# Changing a nanobody against a response regulator

The nanobody covers a surface formed by one helix of the target, the loop that follows it, and the neighboring C-terminal helix. The target is a response regulator transcription factor from Pseudomonadota, possibly just one domain of it.

Target sequence: MTCLICVVDDDASFRSAITSLLHSIGYTVAAFGSAEEFLDSGRVADTACLISDVQMSGMNGFELQTRLRENGQQLPIIFVAASPGEKAREQAVRSGALAFLGKPFSEDKLMSLLDQVDRDLRSG

Starting nanobody: QVQLQESGGGLVQAGGSLRLSCAASGYTFRIYNMGWYRQAPGKEREFVAAIYIFGEKVYADSVKGRFTISRDNAKNTVYLQMNSLKPEDTAVYYCAALGANGTVYDYWGQGTQVTVSS

In silico complex, binder last:
């Protein structure tokens, strides 16, 4: 059984690149262009980890996390952002995110984080 | 219930160093992101540094290169090594256990005073 990783980012090139990377190392991936599309997808309950851009039009990544919490969906989240400021970094760690990665980020770093999530899910 | 106890504060000359410790008890330490915050008189509490459950670290711009956060899950303790201290670092320093995956609860210590004289 493979873990489902969901990606939310309004940058189509980023979605394509990360989908290809995650597929190549054995994850099932579903990618969405907006937080709203993810929430309406029917995939939320099956998501093992969410990779979400913070800065998106409409619902941003932190608002998405809040919406998930309000709906009783507490899933592991890795936030990503271009040129993140101090406040965004603090907000991510305070919200209980697994990580906050500045774009561009190391593929090895992302793979290491996801491997840790996969291990924790399998142990539970 | 998480309980947090800071120690290691004190008076130090500018340019000096201190190491703060925060001992956690009450349940599993390793499932929390841990942070240090500080509050100087007349100012709002501000972020200093944090360390994620998997060990990634984040720092306020004002302390980058001078402060190092670390955690020891075996001892349920988080540390803040503070080097090249400046009078502007004078504050009460608070340890925090920050909710993982969006829990609504943060837990805070009582604080430890750091005073940097010129």
């Amino acid at each position: 059984m493979t873990c489902l990783i969901c990606v939310v980012d309004d940058d189509a090139s980023f979605r394509s690149a990360i989908t290809s990377l995650l597929h190549s190392i054995g994850y099932t991936v579903a990618a969405f262009g907006s937080a709203e599309e993810f929430l309406d997808s029917g995939r939320v309950a099956d998501t093992a980890c969410l990779i979400s851009d913070v800065q998106m039009s409409g619902m941003n990544g932190f608002e998405l996390q809040t919406r998930l919490r309000e709906n009783g969906q507490q899933l592991p989240i890795i936030f990503v952002a271009a040129s993140p400021g101090e406040k965004a970094r603090e907000q991510a760690v305070r919200s209980g995110a697994l990580a906050f990665l500045g774009k561009p980020f190391s593929e090895d770093k992302l793979m290491s984080l996801l491997d840790q999530v996969d291990r924790d899910l399998r142990s539970g | 219930q998480v309980q947090l106890q800071e120690s290691g504060g004190g008076l130090v000359q500018a340019g000096g160093s201190l190491r703060l410790s925060c001992a956690a008890s009450g349940y599993t330490f390793r499932i929390y992101n841990m942070g240090w915050y500080r509050q100087a008189p007349g100012k709002e509490r501000e972020f200093v540094a944090a360390i994620y459950i998997f060990g990634e670290k984040v720092y306020a711009d004002s302390v980058k290169g001078r402060f190092t956060i670390s955690r020891d899950n075996a001892k349920n303790t988080v540390y803040l090594q503070m080097n090249s201290l400046k009078p502007e670092d004078t504050a009460v320093y608070y340890c925090a256990a920050l909710g993982a995956n969006g829990t609504v609860y943060d837990y805070w210590g009582q604080g430890t005073q750091v005073t940097v004289s010129s």

All structures and binding outcomes here come from computation, not measurement. Positions run sequentially along each chain, with no antibody numbering scheme. Each mutant is made from, and compared with, the best design so far, called the parent.

## E to L at position 56

Binder E56, in CDR2, lies against target K109 and forms a salt bridge with it. In summary, changing it to L is a predicted improvement, and this mutant becomes the parent.

L56 contacts target A99 and L113, suggesting that nonpolar packing is worth more here than the charge pair. CDR3 also gains contacts: binder G102 and T103 hydrogen-bond to target G96 and Q74, and binder V104 meets target S95.

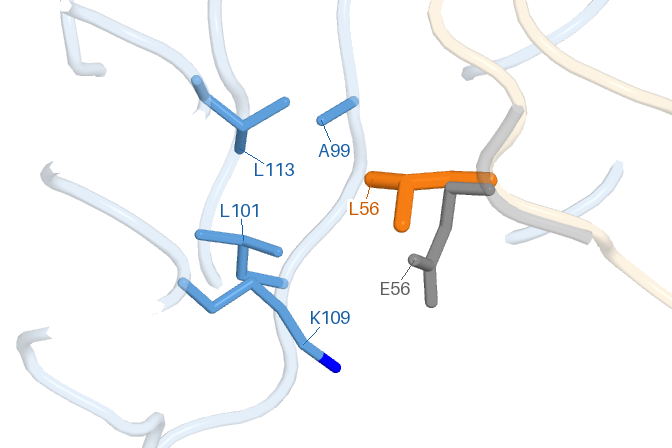
E to L at position 56, with the old side chain gray, the new one orange, and target A99, L101, K109 and L113 blue. Dashes in these pictures mark polar contacts in a single prediction; the text counts only contacts that most of the models share.

## Y to R at position 52

Binder Y52, in CDR2, rests on target V93, A97, L98 and A99 and hydrogen-bonds to the V93 backbone. With R here, the predicted outcome is a large loss against the parent.

The mutant cannot be placed reliably on the target. A flexible, charged side chain probably substitutes poorly for a ring on this nonpolar patch.

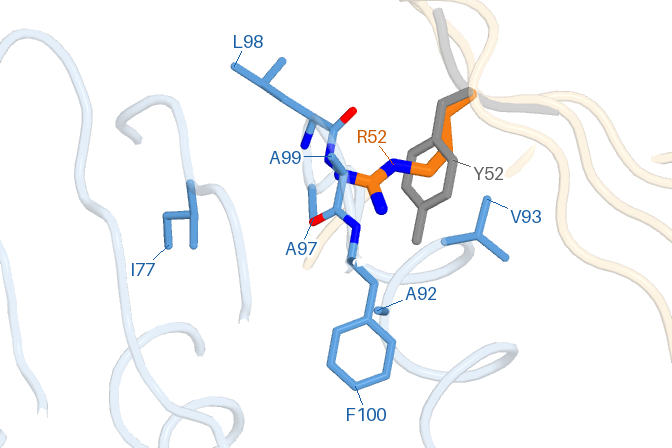
Y to R at position 52, overlaid on the parent's pose near target V93, A97, L98 and A99.

## Y to L at position 52

L replaces the same ring over target V93 and A97 to A99, along with its hydroxyl. The calculations indicate that this strongly disfavors complex formation.

No dependable binding mode emerges. Hydrophobicity alone seems insufficient, perhaps because the shorter, branched L covers less of the patch.

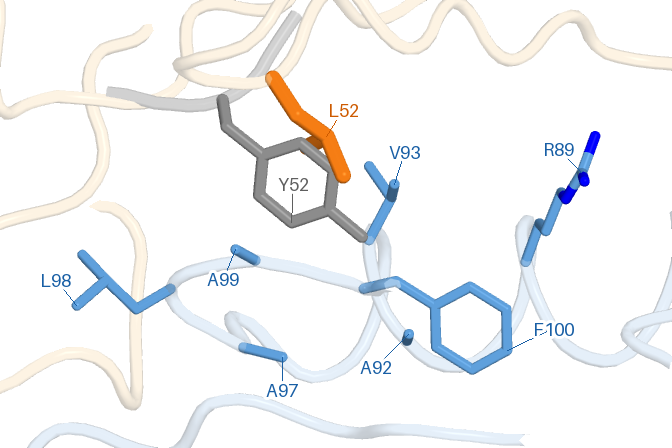
Y to L at position 52, beside target V93, A97, L98 and A99.

## Y to M at position 52

M offers a longer, pliable nonpolar chain where binder Y52 meets target V93 and the loop after it. The change greatly weakens predicted binding.

The complex is again uncertain. M has more reach than L, but may lack the broad, rigid face this site needs.

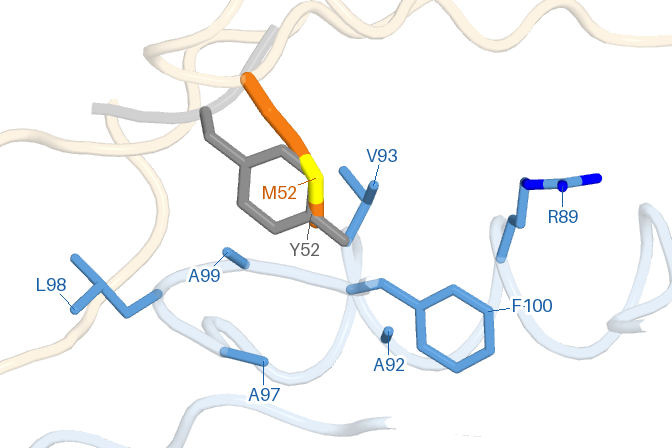
Y to M at position 52, with target A92, V93, L98 and F100.

## F to W at position 54

In the parent, binder F54 in CDR2 touches target L98, L113, Q116 and D120. W likely makes the nanobody a far looser binder.

Its position on the target is unresolved. The double ring may be too wide for the space between the target's loop and last helix.

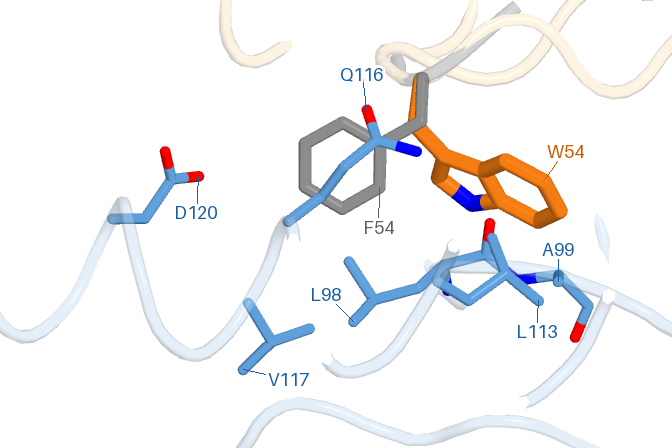
F to W at position 54, superimposed on the parent's pose among target L98, L113, Q116 and D120.

## F to Y at position 54

Y adds a hydroxyl to the ring lying among target L98, L113, Q116 and D120. The predicted result is an improvement, and the mutant becomes the parent.

Y54 keeps those contacts and hydrogen-bonds to D120, a plausible source of the gain. Elsewhere, binder L98 picks up target V93, while binder T103 loses its bond to target Q74.

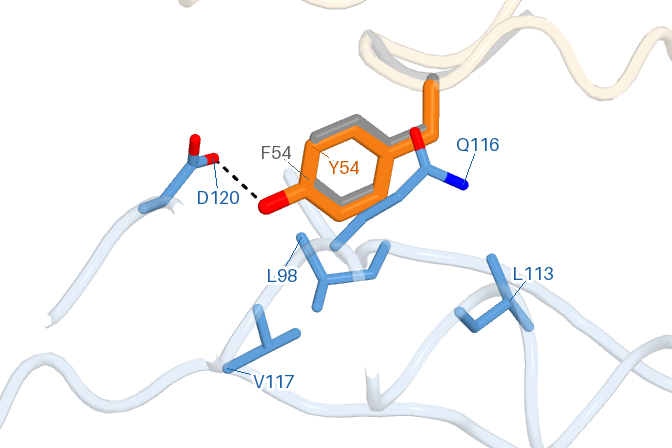
F to Y at position 54, with target L98, L113, Q116 and D120.

## L to D at position 98 and G to A at position 99

In CDR3, binder L98 leans on target V93 and R94, while binder G99 only grazes target R94, S95 and G96. Relative to the parent, the modelled outcome for the pair is a large loss.

No trustworthy complex results. D removes nonpolar surface and A restricts the backbone, but their effects cannot be separated.

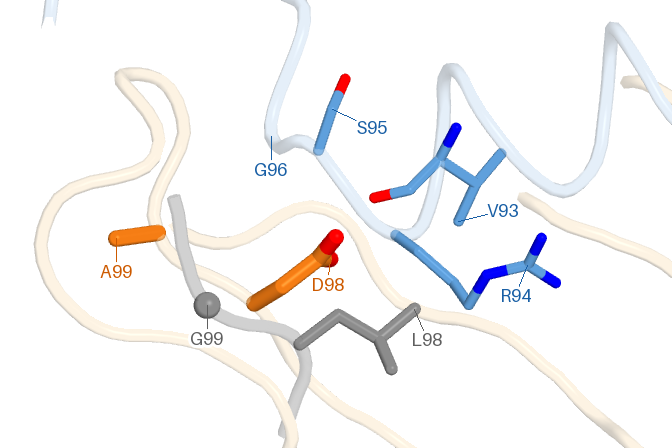
L to D at position 98 and G to A at position 99, near target V93, R94, S95 and G96.

## L to Q at position 98

Here binder L98 alone changes, putting an amide where its hydrocarbon meets target V93 and R94. By calculation, Q strongly disfavors the complex.

The mutant has no well-defined placement. Position 98 probably needs a nonpolar side chain against the aliphatic stem of R94, which would also fit the result with D.

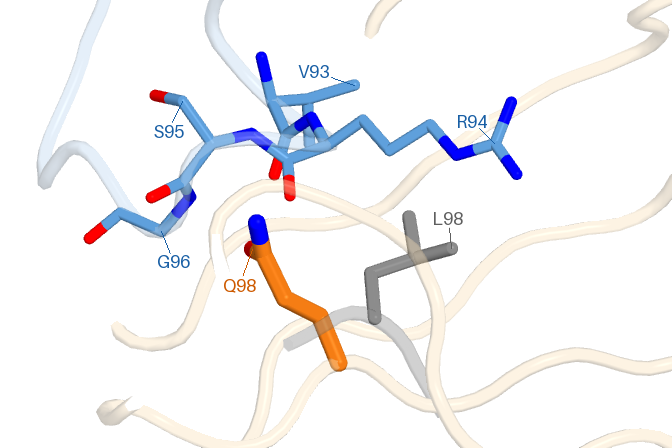
L to Q at position 98, laid onto the parent's pose beside target V93 and R94.

## G to L at position 99

Binder G99 has no side chain and only brushes target R94 to G96. Installing L weakens predicted binding, so the parent stays.

L99 makes just marginal contact with R94 and S95, which does little to explain the loss. The loop may prefer the backbone freedom of G.

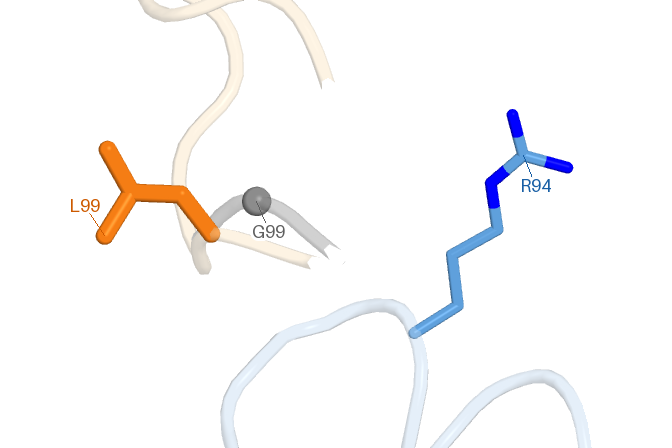
G to L at position 99, next to target R94.

## Y to L at position 54

Binder Y54 contacts target L98, L113 and Q116 and hydrogen-bonds to D120. With L instead, the nanobody is expected to be a much looser binder than the parent.

L54 retains L98, L113 and Q116 but loses D120 entirely. Together with F and W, this suggests that a single aromatic ring has the right reach and width.

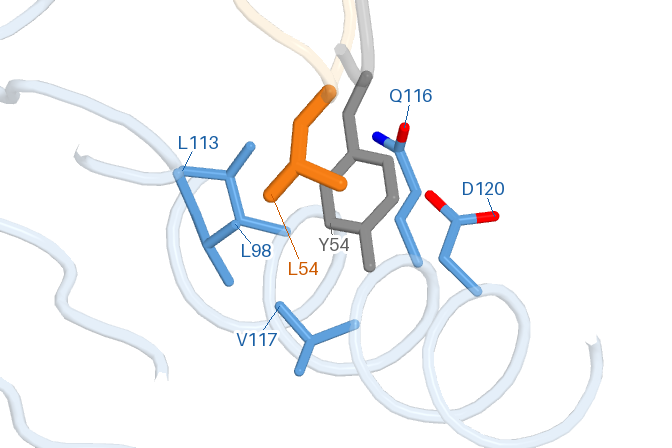
Y to L at position 54, with target L98, L113, Q116 and D120.

## I to S at position 31 and V to P at position 104

Neither binder I31 in CDR1 nor binder V104 in CDR3 touches the target consistently in the parent. Taken together, the changes are a predicted improvement, and both carry forward into the new parent.

S31 still has no steady contact, while P104 sits against target R69 and S95. Binder T103 gains contact with R69 and a backbone hydrogen bond to S95, though binder L98 loses target V93. P may stiffen CDR3 in a useful shape, but neither change is tested alone.

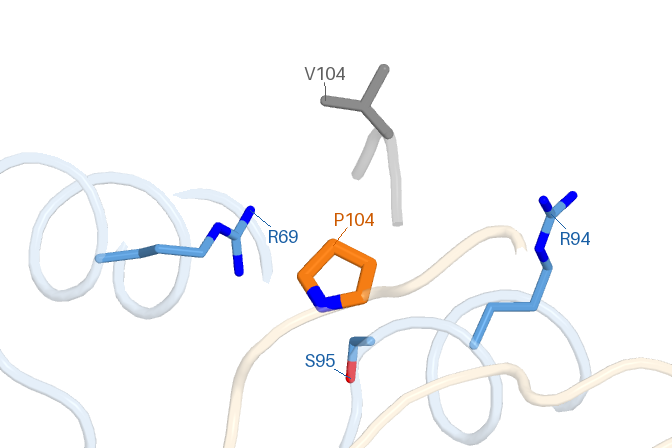
V to P at position 104, with the old binder laid onto the new pose near target R69, R94 and S95.

## Y to F at position 52

F keeps the ring on target V93 and A97 to A99 but drops the hydroxyl that bonds to the V93 backbone. The predicted outcome is a wash, and the parent keeps Y.

F52 holds those packing contacts and adds target A92 and F100, while binder F47 gains target E86. Given the results with R, L and M, the ring appears to matter more than the hydrogen bond.

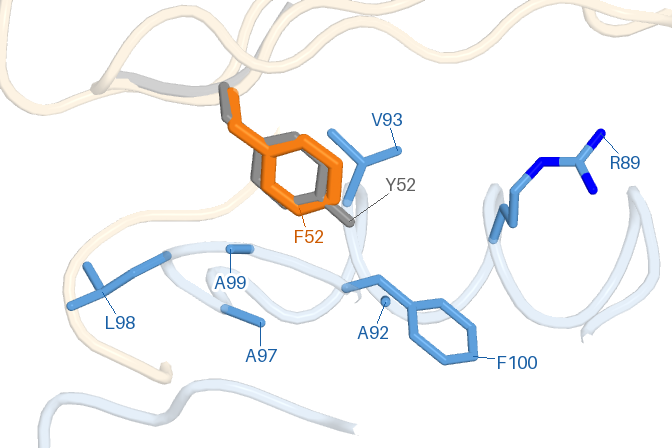
Y to F at position 52, among target A92, V93, A97, L98, A99 and F100.

## P to K at position 104

Binder P104 rests against target R69 and S95. The calculations indicate that K is about neutral toward complex formation, and P is retained.

K104 brings its positive charge near target R94, and binder T103 loses its R69 contact and S95 backbone bond. These contacts do not explain the even result, which cautions against crediting P alone for the earlier gain.

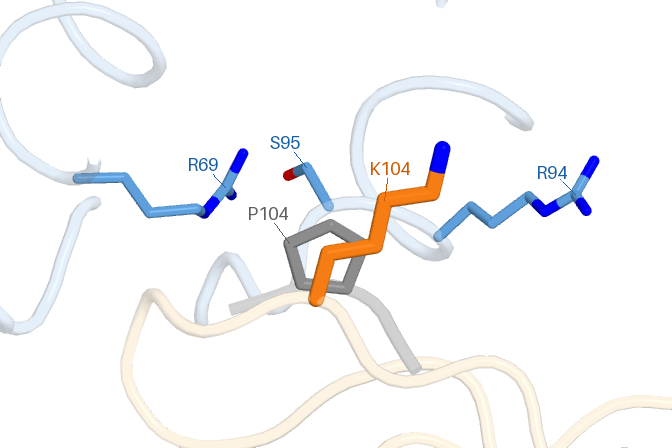
P to K at position 104, with target R69, R94 and S95.

## A to T at position 50 and L to W at position 56

In CDR2, binder A50 touches target V93, and binder L56 touches target A99, K109 and L113. The two changes sharply weaken predicted binding.

No credible arrangement is found. Both add bulk at existing contacts, so either or both could crowd the interface.

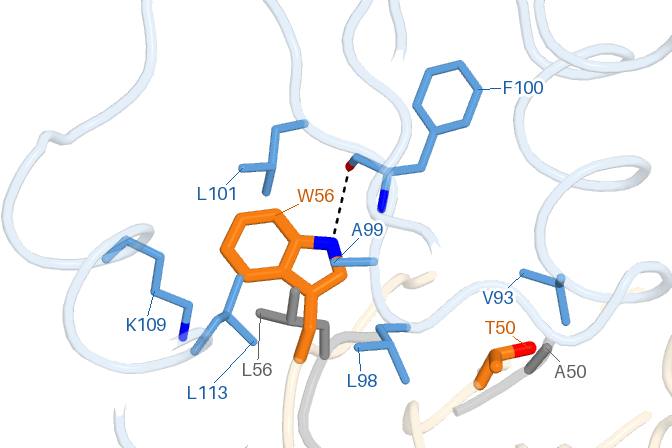
A to T at position 50 and L to W at position 56, near target V93, A99, K109 and L113.

## Y to Q at position 52 and G to L at position 99

Binder Y52 covers target V93 and A97 to A99, while binder G99 now skims target V93, R94 and G96. This pair likely makes a far looser binder than the parent.

The docking is uncertain. L99 was unfavorable alone in an earlier parent, and Q52 removes the ring, so both may contribute.

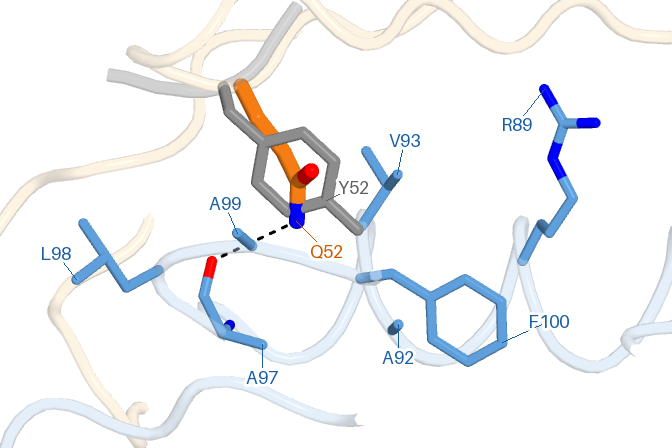
Y to Q at position 52, beside target V93, A97, L98 and A99.

## G to L at position 102

The backbone of binder G102, in CDR3, hydrogen-bonds to target R69 and to the backbone of target G96. In summary, L here is a large predicted setback.

The mutant finds no convincing fit. A bulky side chain may prevent the close approach or loop shape that those bonds require.

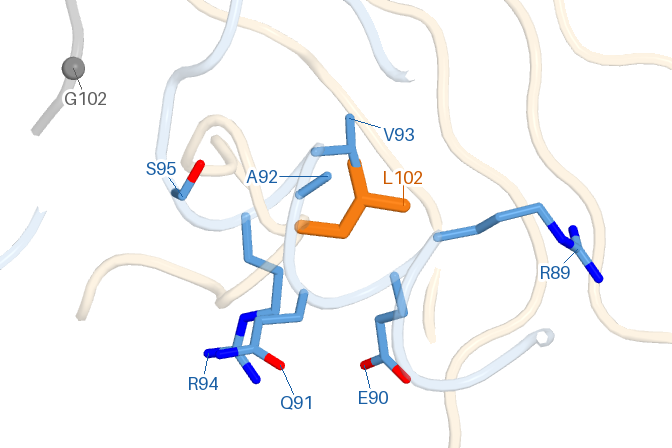
G to L at position 102, overlaid on the parent's pose near target V93, R94 and S95.

## Y to V at position 52 and Y to P at position 54

Binder Y52 lies on target V93 and A97 to A99, while binder Y54 spans target L98, L113, Q116, V117 and D120. Against the parent, the computed outcome is a large loss.

No reliable complex forms in the model. Both rings are gone and P may also distort CDR2, so the cause cannot be assigned to one change.

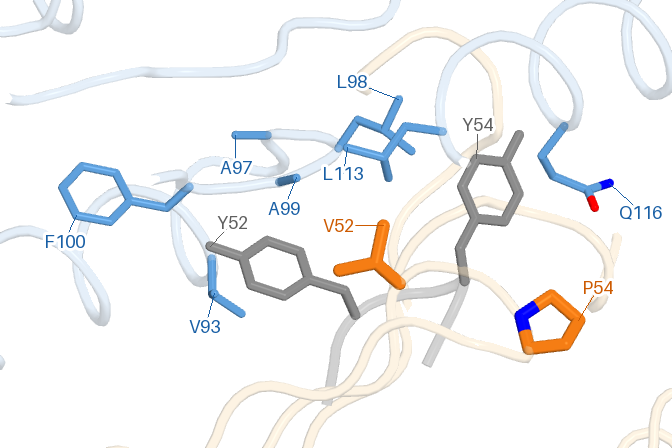
Y to V at position 52 and Y to P at position 54, with target V93, L98, L113 and Q116.

## N to L at position 33

Binder N33, in CDR1, touches target V93 and hydrogen-bonds to the backbones of V93 and A97. The calculations indicate that L strongly disfavors complex formation.

Its binding mode is unresolved. L is similar in size but cannot make those side-chain hydrogen bonds, probably leaving target backbone groups without partners.

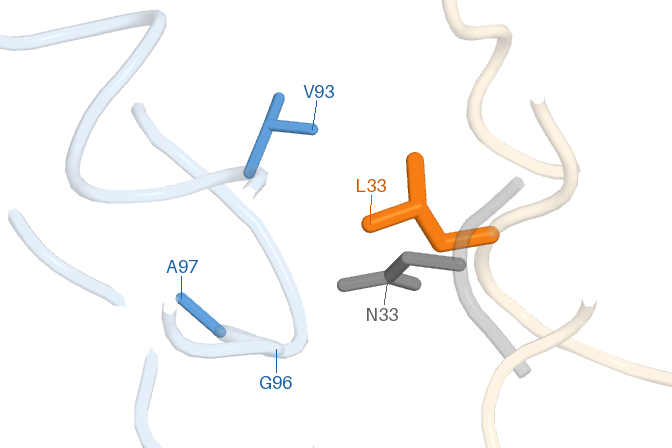
N to L at position 33, beside target V93, G96 and A97.

## The final design and what the target wants

The best design carries I to S at position 31, F to Y at position 54, E to L at position 56 and V to P at position 104. It is predicted to bind far better than the start, with a confidently modelled interface.

Final nanobody: QVQLQESGGGLVQAGGSLRLSCAASGYTFRSYNMGWYRQAPGKEREFVAAIYIYGLKVYADSVKGRFTISRDNAKNTVYLQMNSLKPEDTAVYYCAALGANGTPYDYWGQGTQVTVSS

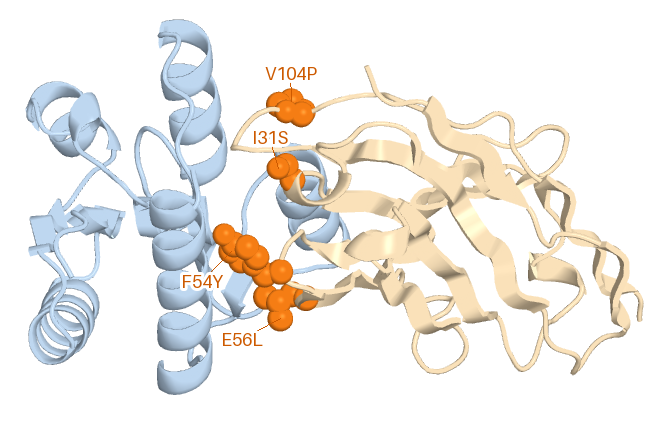
The final complex, with the target pale blue, the binder pale orange, and side chains that differ from the start as orange spheres.

The predictions favor an interface centered on target V93 and the loop after it, with an aromatic ring, Y or F, at binder position 52 and the hydrogen-bonding amide of N at 33. Along the target's last helix, they favor Y at binder position 54, reaching target D120, and nonpolar L at 56 over a salt-bridging E.

In CDR3, they favor L at 98 against target R94 and G at both 99 and 102, while 104 accepts P or K. Binder Y37, D61 and D106 form polar contacts with target E90, R89 and R94, respectively, though their importance is untested.

The predictions argue against nonaromatic residues at binder positions 52 and 54, W at 54, polar residues at 98, L at 33, 99 or 102, and enlarging 50 and 56 together.